The surface that the binder covered on its target, a phage protein, was built from several strands, the loops beside them and a short stretch of helix. It mixed hydrophobic side chains with exposed backbone and charged groups of both signs.

The target sequence, possibly a single domain of the protein, was: MSIFEQFRHYLATARLIDGFTVQMVTWIEQKGDGGKAQYMVFQPSGGTGRLDDLSADDNVQVILVSGQNDPQPVIQRAQEILDYVAAHPDDDCLNAVFNLGGMPTPIPTQENRYIIRLLFRCTS

The starting binder was a nanobody (VHH) with the sequence: QLQLVESGGGLVQAGGSLRLSCTASGSDVMDGWFRQGPGKEREFVAYIQEPNNDIYYADSVKGRFTISRDNAKNTLYLQMNSLKSEDTAVYYCAAFTQEDNYQSVWGKGTRVTVSS

The predicted pose of the binder on its target:
Amino acid sequence: MSIFEQFRHYLATARLIDGFTVQMVTWIEQKGDGGKAQYMVFQPSGGTGRLDDLSADDNVQVILVSGQNDPQPVIQRAQEILDYVAAHPDDDCLNAVFNLGGMPTPIPTQENRYIIRLLFRCTS
Amino acid sequence: QLQLVESGGGLVQAGGSLRLSCTASGSDVMDGWFRQGPGKEREFVAYIQEPNNDIYYADSVKGRFTISRDNAKNTLYLQMNSLKSEDTAVYYCAAFTQEDNYQSVWGKGTRVTVSS
Repeated sequence: MSIFEQFRHYLATARLIDGFTVQMVTWIEQKGDGGKAQYMVFQPSGGTGRLDDLSADDNVQVILVSGQNDPQPVIQRAQEILDYVAAHPDDDCLNAVFNLGGMPTPIPTQENRYIIRLLFRCTS
Repeated sequence: QLQLVESGGGLVQAGGSLRLSCTASGSDVMDGWFRQGPGKEREFVAYIQEPNNDIYYADSVKGRFTISRDNAKNTLYLQMNSLKSEDTAVYYCAAFTQEDNYQSVWGKGTRVTVSS
């Protein structure tokens, strides 16, 4: 199991993925959702670019995509994830989990959704 | 504008093999393969991450499929071995663009049908 799959499991155990359509690697907007579905995408580190100070093997990006014109639930969930990681920097499977960069400003999309991108360092 | 063209799909018997190719009309880098089976949502199959060339597979294809890229030819490949009926799908290649860091650009797909 890859580190980003282990991080997905870590969040799932805390019920932090509930209410989201979970996707791997990239966001795929699904037809017929009426614009109401919200997404959580788990990417390996360096998805679209790399920062020189990041370790590629240990980083996971989590991208939250809101329902159309409805960013508040993803903003709230992003804060819950950050709070959970700060309080639980390990578990039975992951030896260390750290947030990098805190809460970013939500990014609007052409589909009238908002994206929040969170970065974590994970070791197992 | 970026256009991706998949090829290599077809009808194959279970246990057989196919090699899919994807070429791009622009300078963008193709990163992964996705598929959509009958009545299903499009799903992740395989991904190559630049620049480390780390490779990721969906659990359902690990050990049977191999993703590779030839940067000189601007071509992404998917070697599919030991095919099963559940691999029947339209296969799409995908590229990330600088403009849409969170969305992929898709080709029109190539159909793979695996008969028992």

Residues were numbered sequentially along each chain, not by an antibody scheme. All structures and outcomes were model predictions, and experiments might show different effects on binding. Each candidate was made by editing the best design so far, called the template, and was compared with it.

The first candidate carried D54R, replacing a binder aspartate that had no stable contact with the target. It came out ahead in the prediction and became the template. Arg54 formed a salt bridge with target Asp58, suggesting that a long, positive side chain suited this acidic patch better than a short, negative one.

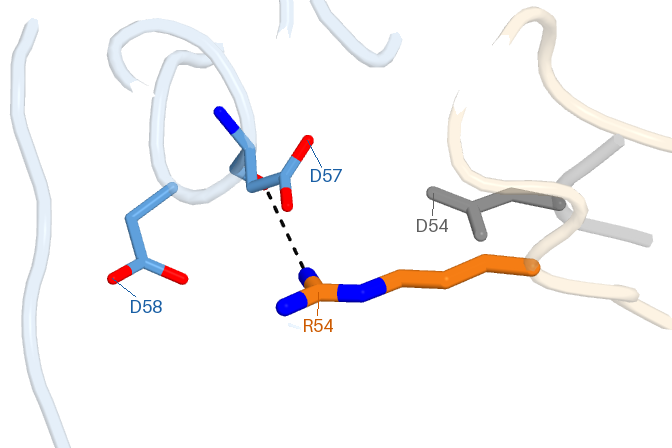
D54R beside target Asp57 and Asp58, with the old side chain in gray, the new one in orange and target residues in blue. Only one of the repeated predictions is pictured each time, with dashes for its possible hydrogen bonds; the description keeps to bonds found in a majority of the models.

Q49F, Y102F and S104Q were tried together. Binder Gln49 had rested on target Pro44 and hydrogen-bonded to the Ser45 backbone, Tyr102 had lain against target Ile115 and Arg117, and Ser104 had hydrogen-bonded to target Thr26. Predicted affinity was lower, and the template was kept. The binder could not be placed reliably, so no contacts were available to explain the result.

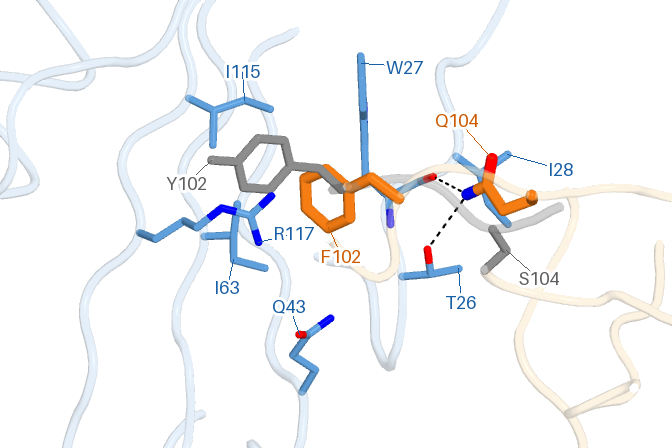
Y102F and S104Q near target Thr26, Trp27, Ile115 and Arg117.

F96D put an aspartate in place of a binder ring that packed against target Val25 and Thr26. The edit was predicted to be harmful and was dropped. Asp96 found no lasting partner, and binder Asp100 lost its salt bridge with target Arg117. A short carboxylate probably could neither reach nor complement the surface that the ring had covered.

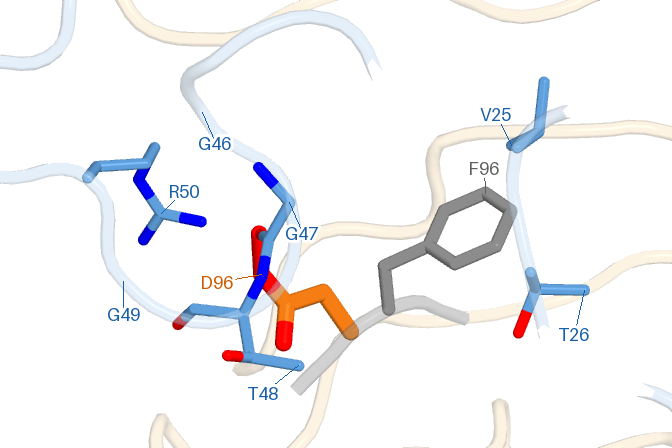
F96D with target Val25, Thr26 and the stretch from Gly46 to Arg50.

The next candidate paired Q103R with S104M. Binder Gln103 had touched target Trp27 and hydrogen-bonded to Glu111, while Ser104 had bonded to target Thr26. The modelled interface improved, and both edits were carried forward. Arg103 stayed against target Trp27 and made a salt bridge with Glu111, and Met104 covered target Val25 and Thr26, bonding to the latter through its backbone. Elsewhere, binder Arg54 gained a salt bridge with target Asp57, and binder Asn101 gained hydrogen bonds to target Gln43 and Arg117, although binder Phe96 and Asp100 lost contacts. Charge pairing and added packing may both have helped, but their shares could not be separated.

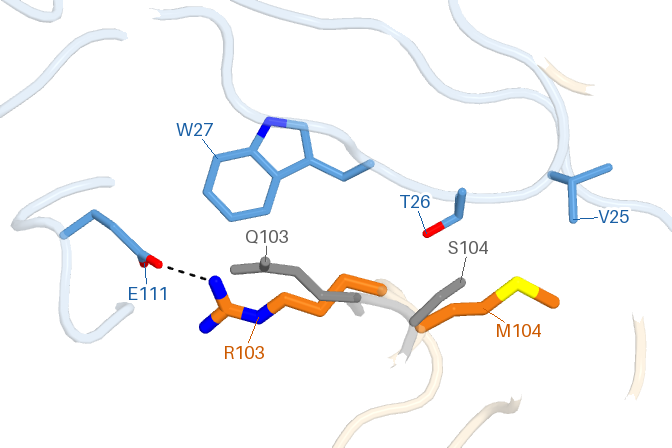
Q103R and S104M alongside target Val25, Thr26, Trp27 and Glu111.

Y56L removed a binder ring that sat against target Ser2, Phe4 and Pro44. This candidate came out behind in the prediction. Leu56 touched target Glu5 and Met24 instead, and the binder shifted, separating its Arg42 from target Ile28 and breaking the salt bridge from its Arg54 to target Asp57. The broad aromatic side chain seemed to help set the binder's orientation, and it was retained.

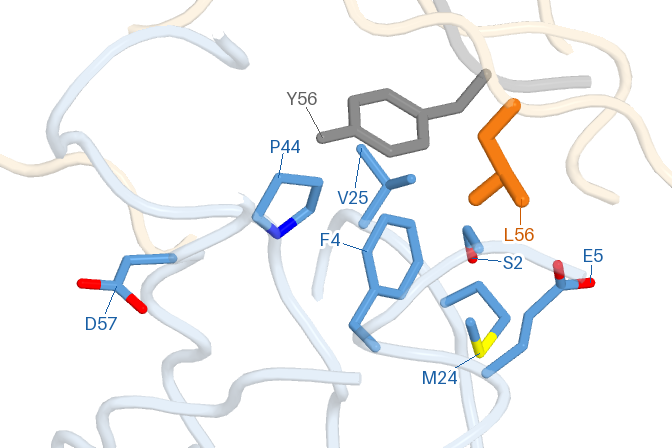
Y56L among target Ser2, Phe4, Glu5, Met24 and Pro44.

E50K, P51S, N101L and Y102E followed as a group. Binder Glu50 and Pro51 had made no persistent contact, and Asn101 had bonded to target Gln43 and Arg117. Tyr102 had paired its backbone with that of target Trp27 while packing against Trp27, Ile63 and Ile115. Predicted affinity was higher, and all four edits entered the template. Glu102 kept the backbone pairing and both isoleucine contacts, adding a salt bridge with target Arg117 and a backbone hydrogen bond to target Thr26. Leu101 retained only the backbone bond to target Gln43, Ser51 grazed target Gly46, and Lys50 remained free. Binder Arg54 lost its salt bridge with target Asp57. The clearest new contacts were at position 102, though no edit was isolated as the cause.

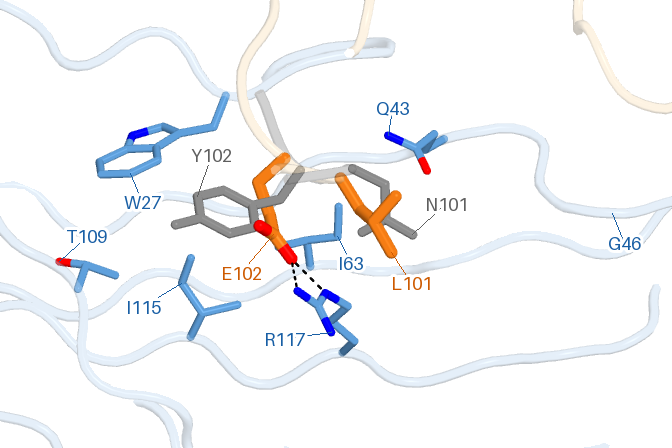
Y102E and N101L with target Trp27, Gln43, Ile63, Ile115 and Arg117.

Another candidate combined S51Y, Y56M and F96V. Binder Ser51 had only brushed target Gly46, Tyr56 had contacted target Ser2, Phe4 and Pro44 and bonded to Asp58, and Phe96 had covered target Val25 and Thr26. The modelled interface deteriorated sharply, so the edits were discarded. Met56 still reached target Phe4 and Pro44, but Tyr51 and Val96 held nothing steadily, and binder Leu101 and Glu102 lost backbone bonds to target Gln43 and Trp27, respectively. Removing two contacting rings at once may have loosened the wider interface.

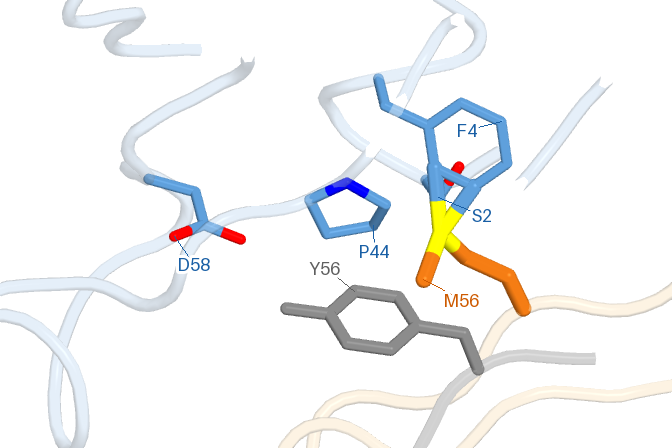
Y56M next to target Ser2, Phe4, Pro44 and Asp58.

F96R exchanged the same binder ring, which lay on target Val25 and Thr26, for arginine. It was predicted to be harmless but offered no clear gain, and the template kept Phe96. Arg96 hydrogen-bonded to the backbone of target Val25 and binder Glu41 gained a bond to target Gln30, while binder Met104 lost its backbone bond to target Thr26. Unlike aspartate, arginine was apparently long enough to reach this loop and trade packing for a polar contact.

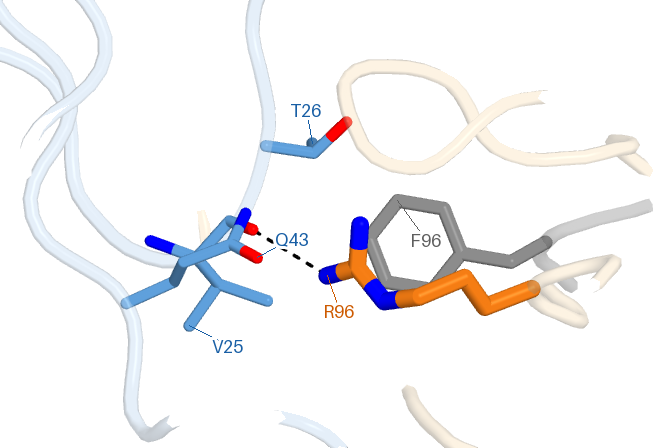
F96R facing target Val25, Thr26 and Gln43.

N52G removed a binder side chain that lightly touched target Gly47. Predicted affinity was lower, and Asn52 stayed. Gly52 made no steady contact and the binder moved, losing the packing of its Gln49 on target Pro44 and the salt bridge from its Arg54 to target Asp58. Because the original contact was so slight, the cost more likely came from glycine's flexibility unsettling the loop that held those neighbours.

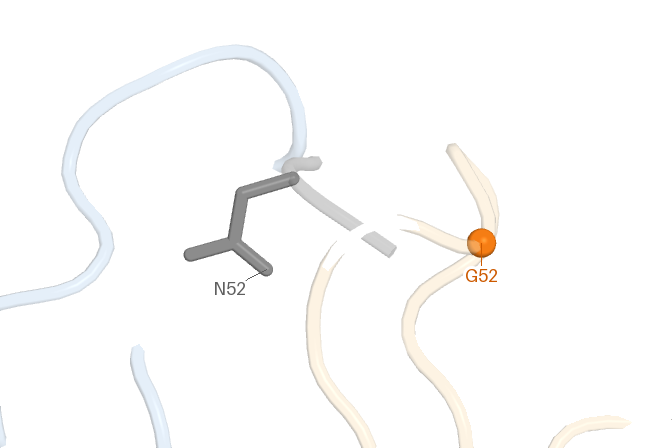
N52G, with the earlier binder superimposed on the new pose and no target residue near enough to draw.

V29P, Q49L, T97D and E102G were then introduced together. Binder Val29 and Thr97 had lacked stable contacts, Gln49 had rested on target Pro44, and Glu102 had engaged target Ile63, Ile115 and Arg117 in addition to its backbone bonds. The set came out behind in the prediction and was not adopted. Leu49 lay along target Pro44 to Gly46, while Pro29 and Asp97 stayed unengaged. Gly102 preserved the backbone bonds to target Thr26 and Trp27 but gave up the packing and the salt bridge, and binder Leu101 and Met104 lost backbone bonds. The missing side chain at 102 was a plausible cause, though it was not tested alone.

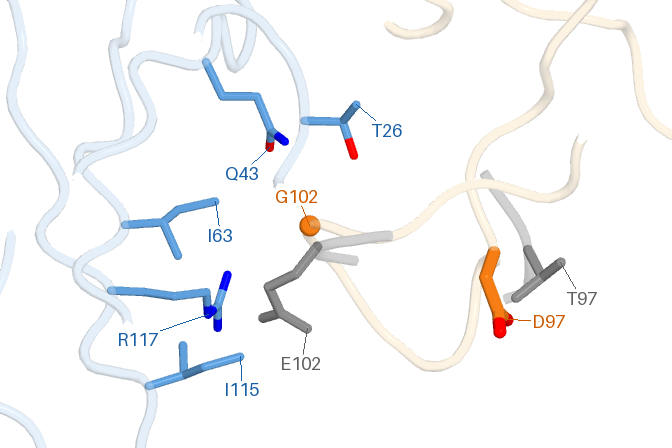
E102G and T97D near target Thr26, Gln43, Ile63, Ile115 and Arg117.

The combination of N52G, F96D and E102P altered the binder residues that met, respectively, target Gly47, the Val25 and Thr26 loop, and the patch around Trp27, Ile115 and Arg117. It was predicted to be very harmful, leaving the template unchanged. Gly52 had no stable partner, and Asp96 scarcely reached target Gln43. Pro102 packed against target Trp27, Ile63 and Ile115 but lost the backbone pairing with Trp27, as expected of a residue with no amide hydrogen. The other two edits had each been unfavorable alone, so proline's share was uncertain.

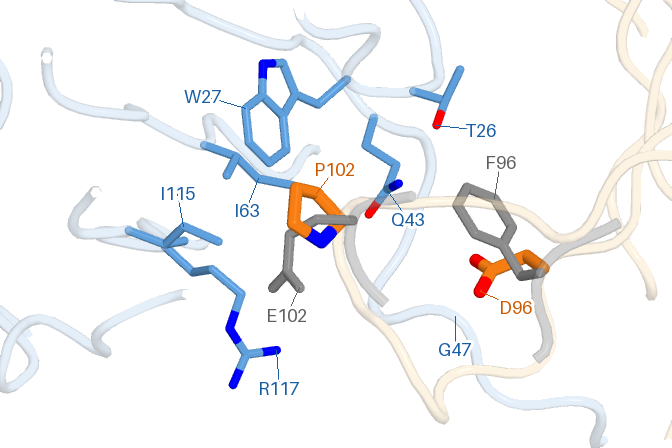
E102P and F96D with target Thr26, Trp27, Gln43, Ile63 and Ile115.

Y47A shortened a binder side chain that rested on both target Val25 and Pro44. Predicted affinity was far lower, and Tyr47 was retained. No dependable arrangement of the complex emerged, so the new contacts were unknown. The ring had probably served as an anchor across two segments of the target, which a methyl group could not span.

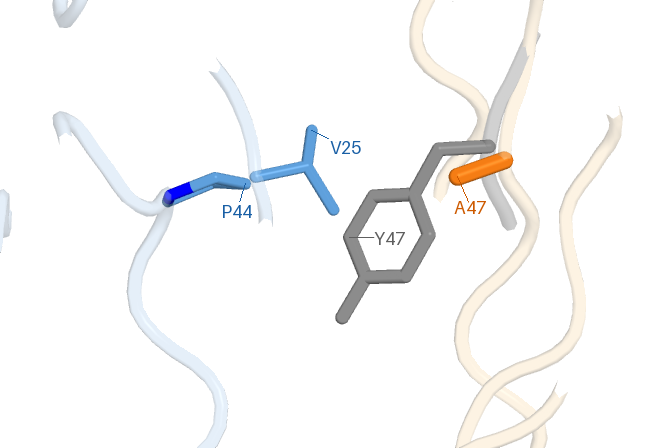
Y47A beside target Val25 and Pro44.

D28L, M30N and Q49L made up the next candidate. Of the three original binder residues, only Gln49 had a steady contact, with target Pro44. The candidate came out ahead in the prediction and became the template. Leu49 skimmed target Pro44, Ser45 and Gly46, while Leu28 and Asn30 made no lasting contact. Binder Tyr56 gained packing with target Asp58, Phe96 reached target Gln43, and Leu101 added a backbone bond to target Arg117, as the binder's Phe34 and Glu41 lost contacts. The edited residues' own contacts did not explain the gain, which may have been indirect.

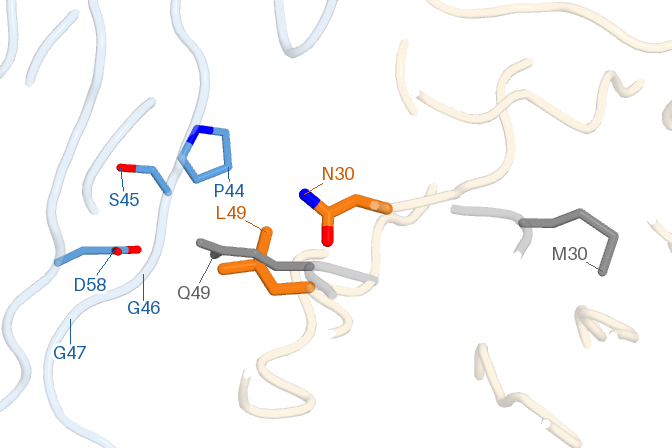
Q49L and M30N with target Pro44 to Gly47 and Asp58.

F96D was then paired with Q98L. Binder Phe96 had by now covered target Val25, Thr26 and Gln43, whereas Gln98 had no regular partner. This candidate fell far behind in the prediction and was set aside. Neither new residue held on to the target, and hydrogen bonds from binder Arg54 to target Asp57 and from binder Leu101 to target Arg117 disappeared. The result agreed with the earlier cost of Asp96, although Leu98 might have added to it.

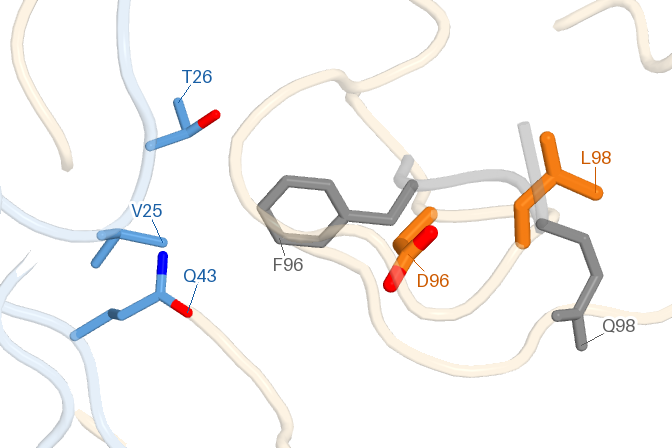
F96D and Q98L near target Val25, Thr26 and Gln43.

L49T, R54K, F96H and L101K were applied at once. Binder Leu49 had skimmed target Pro44 to Gly46, and Arg54 had held target Asp58 and the Asp57 backbone. Phe96 had lain on target Val25, Thr26 and Gln43, and the Leu101 backbone had bonded to target Gln43 and Arg117. The modelled interface deteriorated greatly, and none of the edits was kept. Thr49 packed against target Gly46, Lys54 merely grazed target Asp57, and His96 and Lys101 bonded only to target Gln43. Lost packing and the lost salt bridge probably both mattered. In this setting, a positive charge at 54 was not enough to reproduce arginine's contacts.

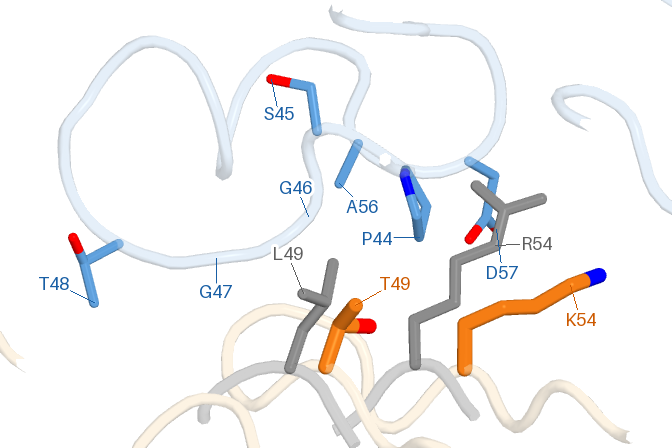
R54K and L49T alongside target Pro44 to Thr48, Ala56 and Asp57.

E102V replaced the binder glutamate that packed against target Ile63, Ile115 and Arg117 and formed a salt bridge with that arginine. The edit was predicted to be helpful and was adopted. Val102 kept the backbone bonds to target Thr26 and Trp27 and nestled against Trp27, Ile63 and Ile115. The salt bridge was thus dispensable, perhaps because a compact hydrophobic side chain fitted this largely nonpolar patch without the cost of stripping water from a charge.

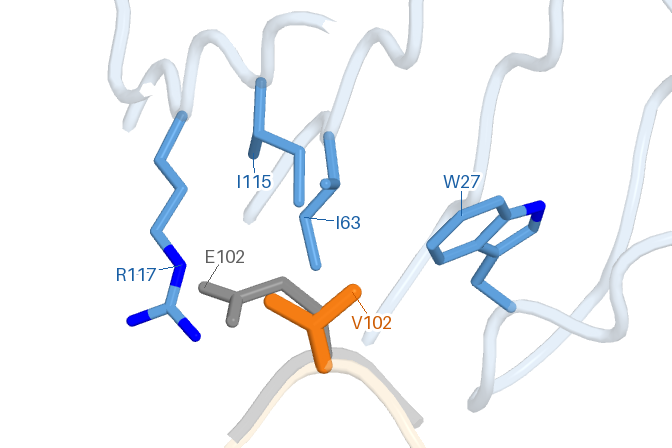
E102V among target Trp27, Ile63, Ile115 and Arg117.

This candidate was the best overall, coming out far ahead of the starting nanobody in the prediction, with a confidently modelled interface. It carried D28L, M30N, Q49L, E50K, P51S, D54R, N101L, Y102V, Q103R and S104M.

Its sequence was: QLQLVESGGGLVQAGGSLRLSCTASGSLVNDGWFRQGPGKEREFVAYILKSNNRIYYADSVKGRFTISRDNAKNTLYLQMNSLKSEDTAVYYCAAFTQEDLVRMVWGKGTRVTVSS

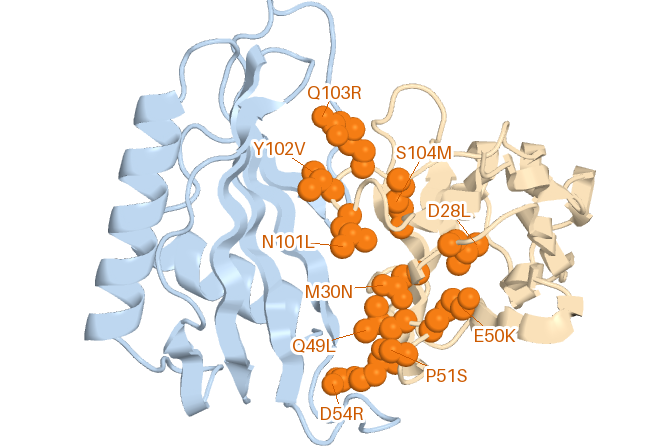
The whole final complex, with the target in pale blue, the binder in pale orange and side chains that differ from the start as orange spheres.

Taken together, the predictions favored a binder with a hydrophobic centre flanked by arginines. Aromatic rings were preferred at binder position 47, over target Val25 and Pro44, and at 56, over target Phe4 and Pro44. Position 96 called for a side chain able to reach target Val25, with phenylalanine and arginine performing about equally. Binder Phe34, Phe44 and Trp106 also covered the target stretch from Met24 to Ile28, but were never varied. At binder position 102, the favored residue was a compact hydrophobic one that met target Ile63 and Ile115 while its backbone paired with Trp27, and Met104 added packing on target Thr26. Arginine at 54 matched target Asp58, and arginine at 103, introduced only together with Met104, matched target Glu111. The predictions disfavored smaller replacements for the tyrosines at 47 and 56, aspartate at 96 and glycine at 52, and, less certainly because they were seen only in combinations, lysine at 54 and glycine or proline at 102.